Student: The target is a bacterial Trp operon repressor homolog: MEFFMKHTWKLFLDLCLSAKNTDELSKVLDCFLTIEEKNDIADRYLIIKSLLDEKQTQRDIAETLNVSIAKITRGSNALKIIDPKLKSFLEKNMV

The starting binder is a nanobody, numbered sequentially rather than by an antibody scheme: EVQLVESGGGVVQPGGSLRLSCVASRIDVEYSVIAWYRQTPGNQRDWLATIMGDGRTNYADSVKGRFTVSRDNAKNTVYLQMNSLRPEDTALYYCRDWLGNYWGQGTLVTVSS

Structure prediction before any mutation:
């Protein structure tokens, strides 16, 4: 594997990190995401936050946010296998 | 601690309208997920409507087209406009800070001729 090979995904992440504030990052992401994709990410944020806080049931999440059980299950499964340092980071930094 | 106070309940005839208010403290409704529920005696609370921080709204099928949720950020207040009221809408109505899981005390709506 080439030591210096660049991945388009990494180039995208570096572009995001070059944004100086939330407004600039939002404008950058508007070039790459549709409204539907932004809504999906926003819903995923709320699902992950709810699953970490354990203040809502899965039925509560599905009903109130109008999201499928499949989306909630994917979030739950993802949280079970993530690195504990990442989980702690999310718990500390999600509002 | 988060506090939510509902108001605007009362007695109204079928076909009538009411607007409920949910005044929040110690959270900003602009950055919250606020939802409305209702409850009849002996039953679970039923979800009715949600307003999200980004402004998107969702409604239960039973109230879609009749109820509208809205927000006034300057007053830190969420509203539920209820039109075309029916006797089966009689219930105790609650607002909820969904992420924090804080509930108001409820406001009673009675739809009766």
């Amino acid at each position: 594997m080439e030591f210096f090979m660049k991945h388009t995904w990494k180039l995208f992440l570096d572009l995001c990190l070059s944004a100086k504030n939330t407004d600039e990052l939002s404008k950058v992401l508007d070039c790459f995401l549709t409204i539907e994709e932004k809504n999906d990410i926003a819903d995923r944020y709320l699902i992950i936050k709810s699953l970490l806080d354990e203040k809502q049931t899965q039925r509560d999440i599905a009903e109130t946010l109008n999201v499928s059980i499949a989306k909630i299950t994917r979030g739950s499964n993802a949280l079970k296998i993530i690195d504990p340092k990442l989980k702690s980071f999310l718990e500390k930094n999600m509002v | 601690e988060v506090q939510l106070v509902e108001s605007g309940g009362g007695v109204v005839q079928p076909g009538g309208s009411l607007r409920l208010s949910c005044v929040a403290s110690r959270i900003d409704v602009e950055y919250s997920v606020i939802a409305w529920y209702r409850q009849t005696p002996g039953n679970q609370r039923d979800w009715l409507a949600t307003i999200m921080g980004d402004g998107r709204t969702n409604y239960a099928d039973s109230v879609k087209g009749r109820f509208t949720v809205s927000r006034d950020n300057a007053k830190n207040t969420v509203y539920l406009q209820m039109n075309s009221l029916r006797p089966e809408d009689t219930a105790l109505y609650y607002c909820r800070d969904w992420l924090g899981n804080y509930w108001g005390q409820g406001t009673l709506v009675t739809v009766s001729s």

Where does it sit?

Tutor: On a mostly helical patch of the target between Asn39 and Asn66, including a loop with Lys55 and Gln56. It uses all three CDR loops and framework residues Tyr37 and Trp47. Every structure and effect here is computed by structure prediction, not measured. Each trial modifies the running best and is compared with it.

Student: Trial 1 is R56H. The binder's Arg56, in CDR2, touches target Asn39 and forms a salt bridge with target Asp43. What happens?

Tutor: Predicted affinity decreases sharply, and no reliable pose emerges. Histidine is shorter and mostly neutral, so it probably cannot sustain that bridge.

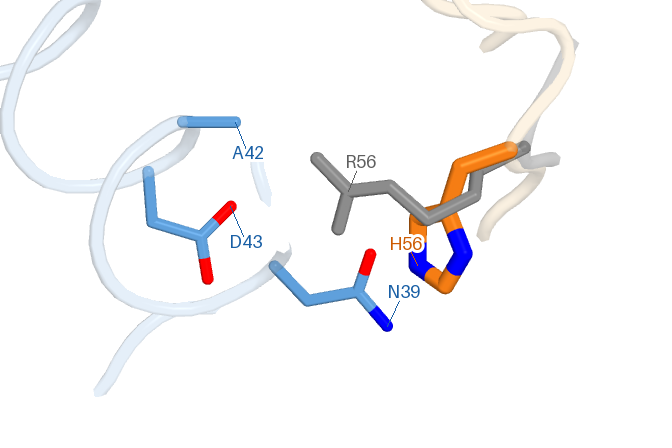
R56H near Asn39 and Asp43, with the old side chain gray, the new one orange and target residues blue. Only one of the repeated predictions is pictured each time, with dashes for its possible hydrogen bonds; some don't hold up in repeat predictions, and the text doesn't count them.

Student: Trial 2 is G100F+N101S, in CDR3. Gly100 grazes target Lys55, and Asn101 rests against it.

Tutor: The calculation strongly disfavors the pair and cannot place the binder with confidence. Phenylalanine may crowd the loop, but either swap could be responsible.

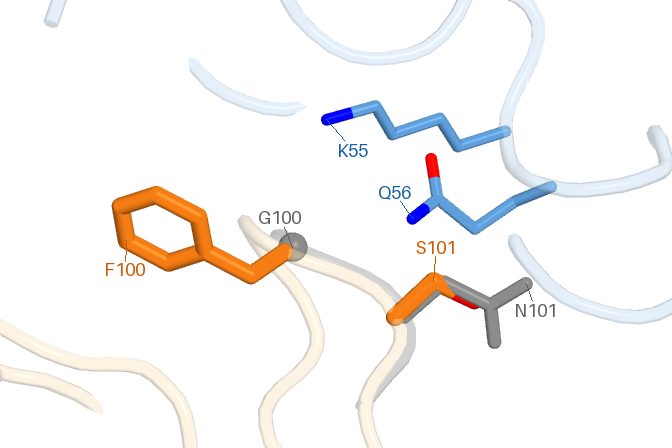
G100F+N101S overlaid on the earlier pose, near target Lys55 and Gln56.

Student: Trial 3 is N58D+R96I. Asn58 in CDR2 touches target Asn66, while Arg96 in CDR3 makes a salt bridge with target Asp60.

Tutor: Predicted binding is greatly reduced, with no dependable pose. Isoleucine cannot form the bridge, though the new aspartate may also contribute.

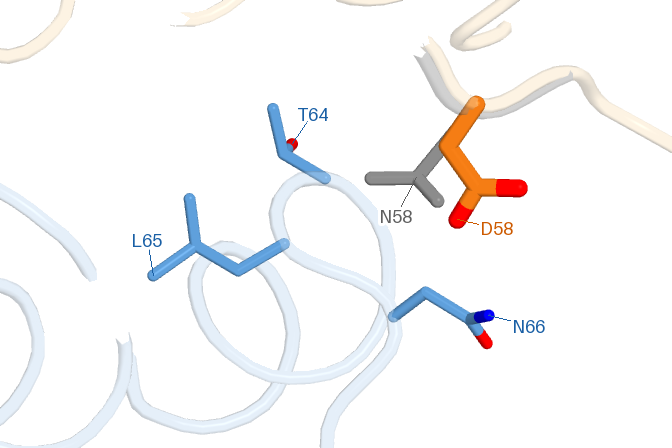
N58D overlaid on the earlier pose, near target Thr64, Leu65 and Asn66.

Student: Trial 4, R96E, changes only the partner of target Asp60.

Tutor: This is expected to reduce affinity greatly, and the pose is uncertain. An attractive charge pair likely becomes a repulsive one.

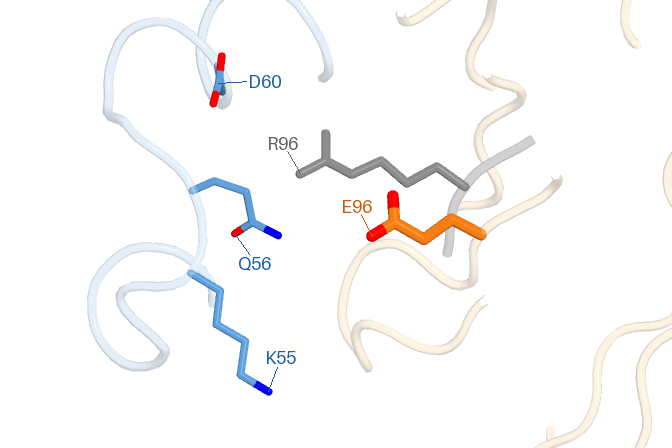
R96E near target Lys55, Gln56 and Asp60.

Student: Trial 5 is N58I, replacing the asparagine against target Asn66.

Tutor: Predicted affinity increases, making this the running best. Ile58 keeps that contact and adds target Leu65, plausibly a good hydrophobic match. Elsewhere, the binder's Asn101 gains a hydrogen bond to the backbone of target Lys55, while its Thr50 and Trp98 lose some packing.

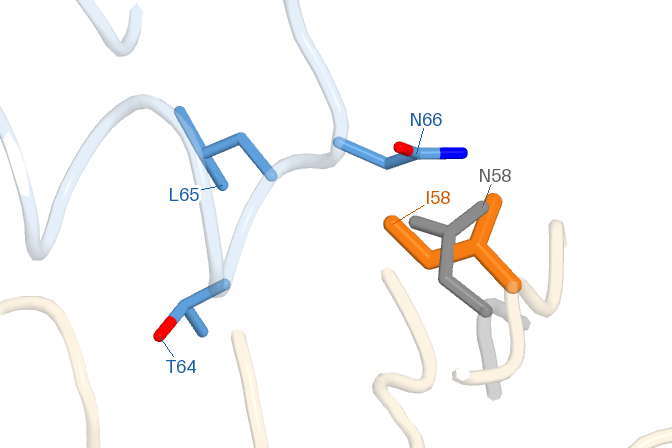
N58I near target Thr64, Leu65 and Asn66.

Student: Trial 6 is W98H+L99Q, in CDR3. Trp98 lies against target Ser50, Gln56, Ile61, Thr64 and Leu65 and hydrogen-bonds to Asp60. Leu99 touches target Leu46. Both make backbone hydrogen bonds with target Gln56.

Tutor: Predicted binding is much reduced, leaving no trustworthy pose. Both swaps remove hydrophobic surface, and this trial cannot separate them.

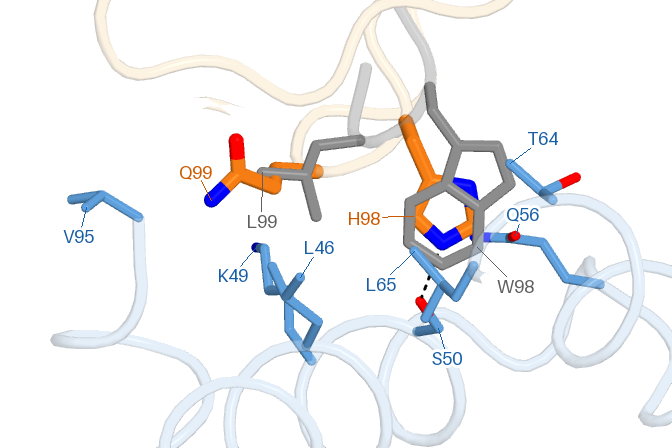
W98H+L99Q near target Leu46, Ser50, Gln56 and Leu65.

Student: Trial 7 is D54K+I58L, in CDR2. Asp54 only brushes target Asn39, and Ile58 meets target Leu65 and Asn66.

Tutor: The calculation favors this pair, which becomes the running best. Lys54 has no consistent partner, Leu58 retains only target Leu65, and the binder's Met52 loses its contact with that leucine. The contacts don't explain the gain, and neither swap can take sole credit.

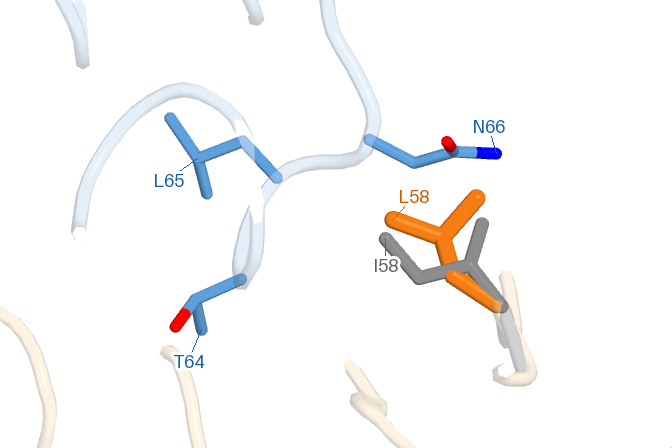
I58L near target Thr64, Leu65 and Asn66.

Student: Trial 8 is R56S+G100D. Arg56 pairs with target Asp43, and Gly100 skims target Lys55.

Tutor: Predicted affinity decreases steeply, without a credible pose. Losing the salt bridge may be enough, so aspartate's own effect is unknown.

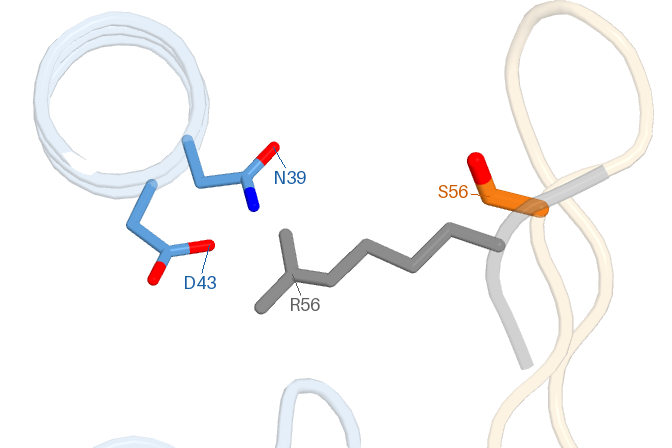
R56S near target Asn39 and Asp43.

Student: Trial 9 is L99Q alone, at the contact with target Leu46 and the backbone bond with target Gln56.

Tutor: Predicted binding is essentially unchanged, so the running best keeps leucine. Gln99 preserves both interactions. That points to W98H as the problem in trial 6, although the background has changed since.

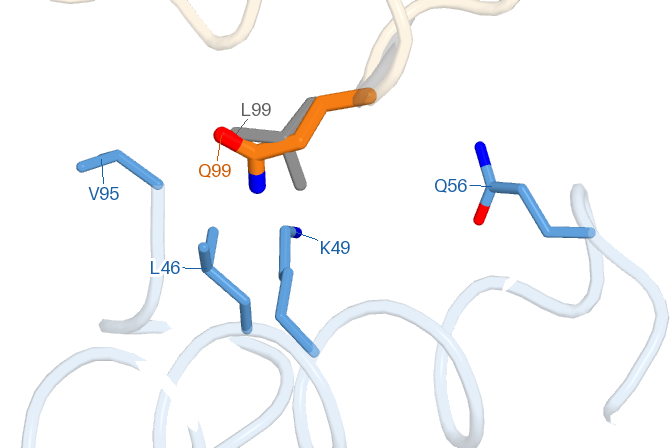
L99Q near target Leu46, Lys49 and Gln56.

Student: Trial 10 is L99Y+G100M, with Leu99 against target Leu46 and Gly100 just reaching target Lys55.

Tutor: Together they are heavily disfavored by the calculation, and the binder's position is unclear. The loop may lack room for the added bulk at either position.

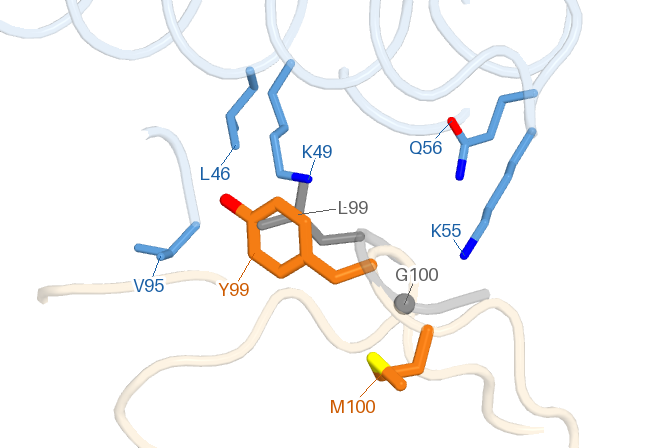
L99Y+G100M near target Leu46, Lys49, Lys55 and Gln56.

Student: Trial 11 is R56E+R96I, replacing the arginines paired with target Asp43 and Asp60.

Tutor: A large decrease in affinity is predicted, with no reliable pose. Neither replacement can form the original salt bridge, and glutamate may repel target Asp43.

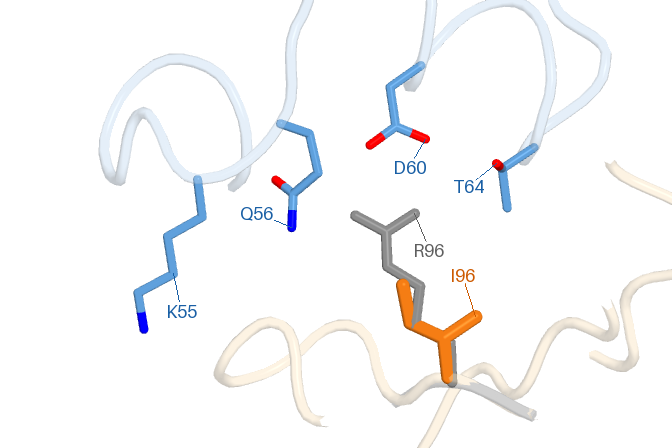
R96I overlaid on the earlier pose, near target Gln56, Asp60 and Thr64.

Student: Trial 12 is N101Y. Asn101 hydrogen-bonds to the backbone of target Lys55.

Tutor: Predicted binding is markedly reduced. Tyr101 touches target Asp53, Lys55 and Gln56 and hydrogen-bonds to Asp53, while the binder's Arg96 and Trp98 form new bonds to target Gln56. However, Trp98 and Leu99 lose their backbone bonds with that glutamine, and Trp98 loses its bond to target Asp60. The ring seems to shift CDR3, so new contacts come at the expense of better ones.

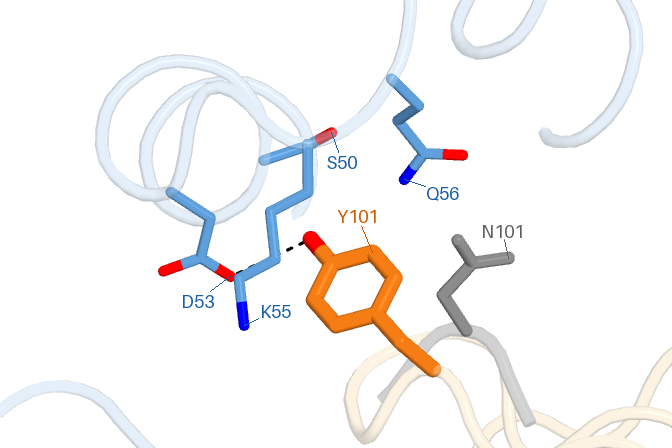
N101Y near target Asp53, Lys55 and Gln56.

Student: Trial 13 is R56Y, at the arginine beside target Asn39 and Asp43.

Tutor: Tyrosine is expected to reduce affinity severely, and the pose is unresolved. As with histidine, a polar ring apparently cannot stand in for a long, positively charged side chain.

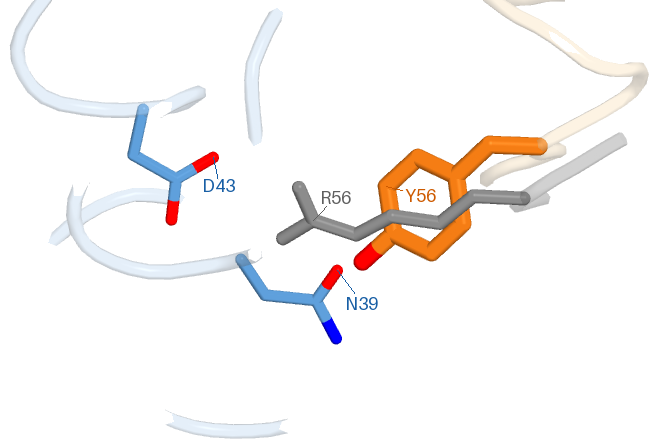
R56Y near target Asn39 and Asp43.

Student: Trial 14 is V33I+W98F. Val33 in CDR1 touches target Leu46, and Trp98 spans target residues from Ser50 to Leu65.

Tutor: Predicted affinity decreases substantially. Ile33 adds target Leu65. Phe98 keeps much of the packing but loses target Ser50 and the hydrogen bond to Asp60. The binder's Arg56 and Leu99 also lose packing. Tryptophan's larger ring and its NH donor may be missed, but V33I could contribute.

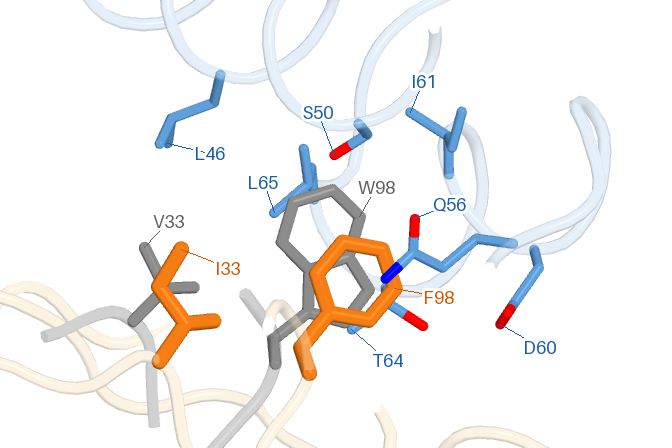
V33I+W98F near target Leu46, Ser50, Asp60 and Leu65.

Student: Trial 15 is S32Q+W98Y. Ser32 in CDR1 has no regular partner, whereas Trp98 has broad packing and the bond to target Asp60.

Tutor: Predicted binding is reduced, though less severely than in trial 14. Gln32 also finds no lasting contact. Tyr98 hydrogen-bonds to target Ser50 but loses Asp60 and Ile61, and the binder's Leu99 loses its backbone bond. Tyrosine probably replaces tryptophan only partly, though S32Q is not tested separately.

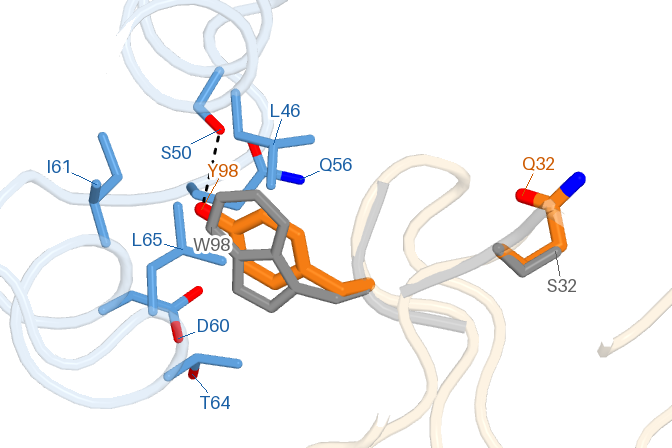
S32Q+W98Y near target Ser50, Gln56, Asp60 and Ile61.

Student: Trial 16 is T50R. Thr50 in CDR2 hydrogen-bonds to the backbone of target Thr64.

Tutor: The calculation strongly disfavors it and yields no convincing pose. Arginine is probably too long for a spot where threonine already reaches the target's backbone.

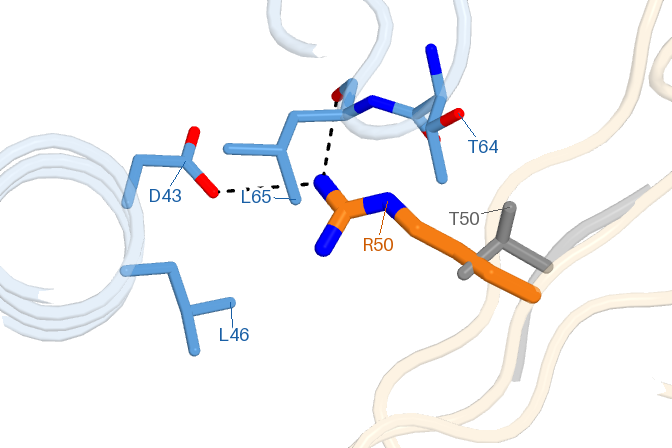
T50R near target Asp43, Leu46, Thr64 and Leu65.

Student: Trial 17 is W98S+N101L. Trp98 covers target Ile61, Thr64 and Leu65, among others, and Asn101 bonds to the backbone of target Lys55.

Tutor: Predicted affinity decreases greatly, and the placement is doubtful. Serine offers little packing surface and leucine's side chain cannot hydrogen-bond, so both may matter.

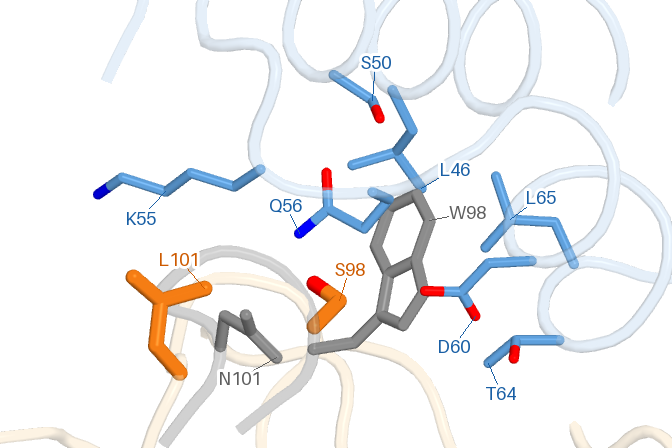
W98S+N101L overlaid on the earlier pose, near target Lys55, Asp60 and Leu65.

Student: Trial 18 is R96D+G100K. Arg96 bridges to target Asp60, and Gly100 lightly contacts target Lys55.

Tutor: Predicted binding is greatly reduced, with no settled pose. Each swap could set like charges side by side, and the earlier R96E result suggests the acid alone might suffice.

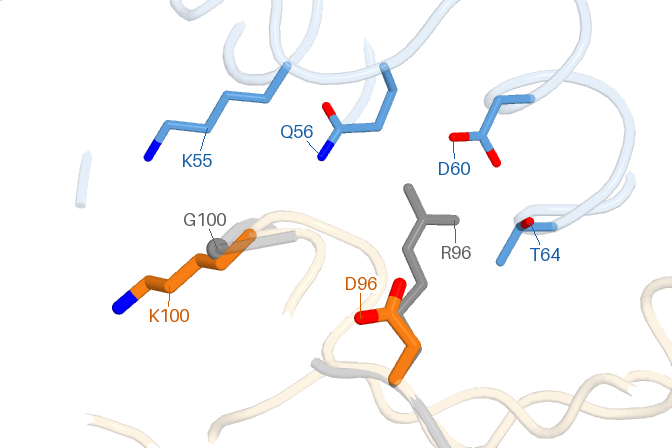
R96D+G100K overlaid on the earlier pose, near target Lys55 and Asp60.

Student: Which design is best overall?

Tutor: The one from trial 7, carrying D54K+N58L relative to the start. Its predicted binding is improved, with moderate confidence in the interface. Its sequence is: EVQLVESGGGVVQPGGSLRLSCVASRIDVEYSVIAWYRQTPGNQRDWLATIMGKGRTLYADSVKGRFTVSRDNAKNTVYLQMNSLRPEDTALYYCRDWLGNYWGQGTLVTVSS

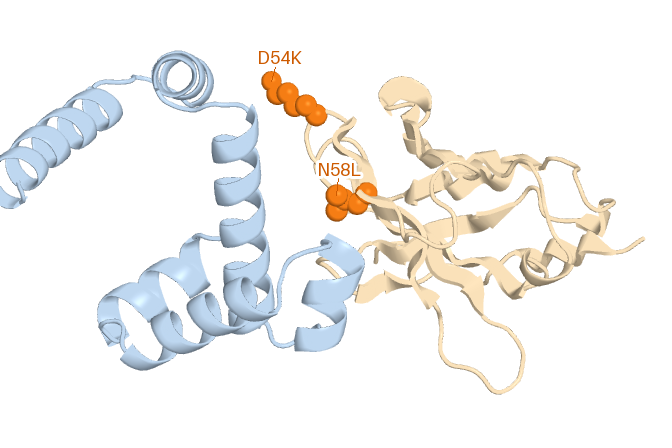
The final complex, with the target pale blue, the binder pale orange and side chains that differ from the start as orange spheres.

Student: What does this target want from a binder?

Tutor: The predictions favor arginines at binder positions 56 and 96, facing target Asp43 and Asp60. They favor tryptophan at 98, combining broad packing with a hydrogen bond, and leucine or isoleucine at 58 against target Leu65. Compact polar residues suit positions 50 and 101, where threonine and asparagine bond to the target's backbone. Position 99 accepts leucine or glutamine.

The binder's Val33 against target Leu46, and its Tyr37 and Trp47 at target Thr64, complete the interface, though none is varied alone. Gly100 is safest kept, with the caveat that its replacements always accompany another swap. The predictions argue against removing or reversing either arginine's charge, shrinking Trp98, adding bulk at 50 or 101, and disturbing CDR3's backbone bonds with target Gln56.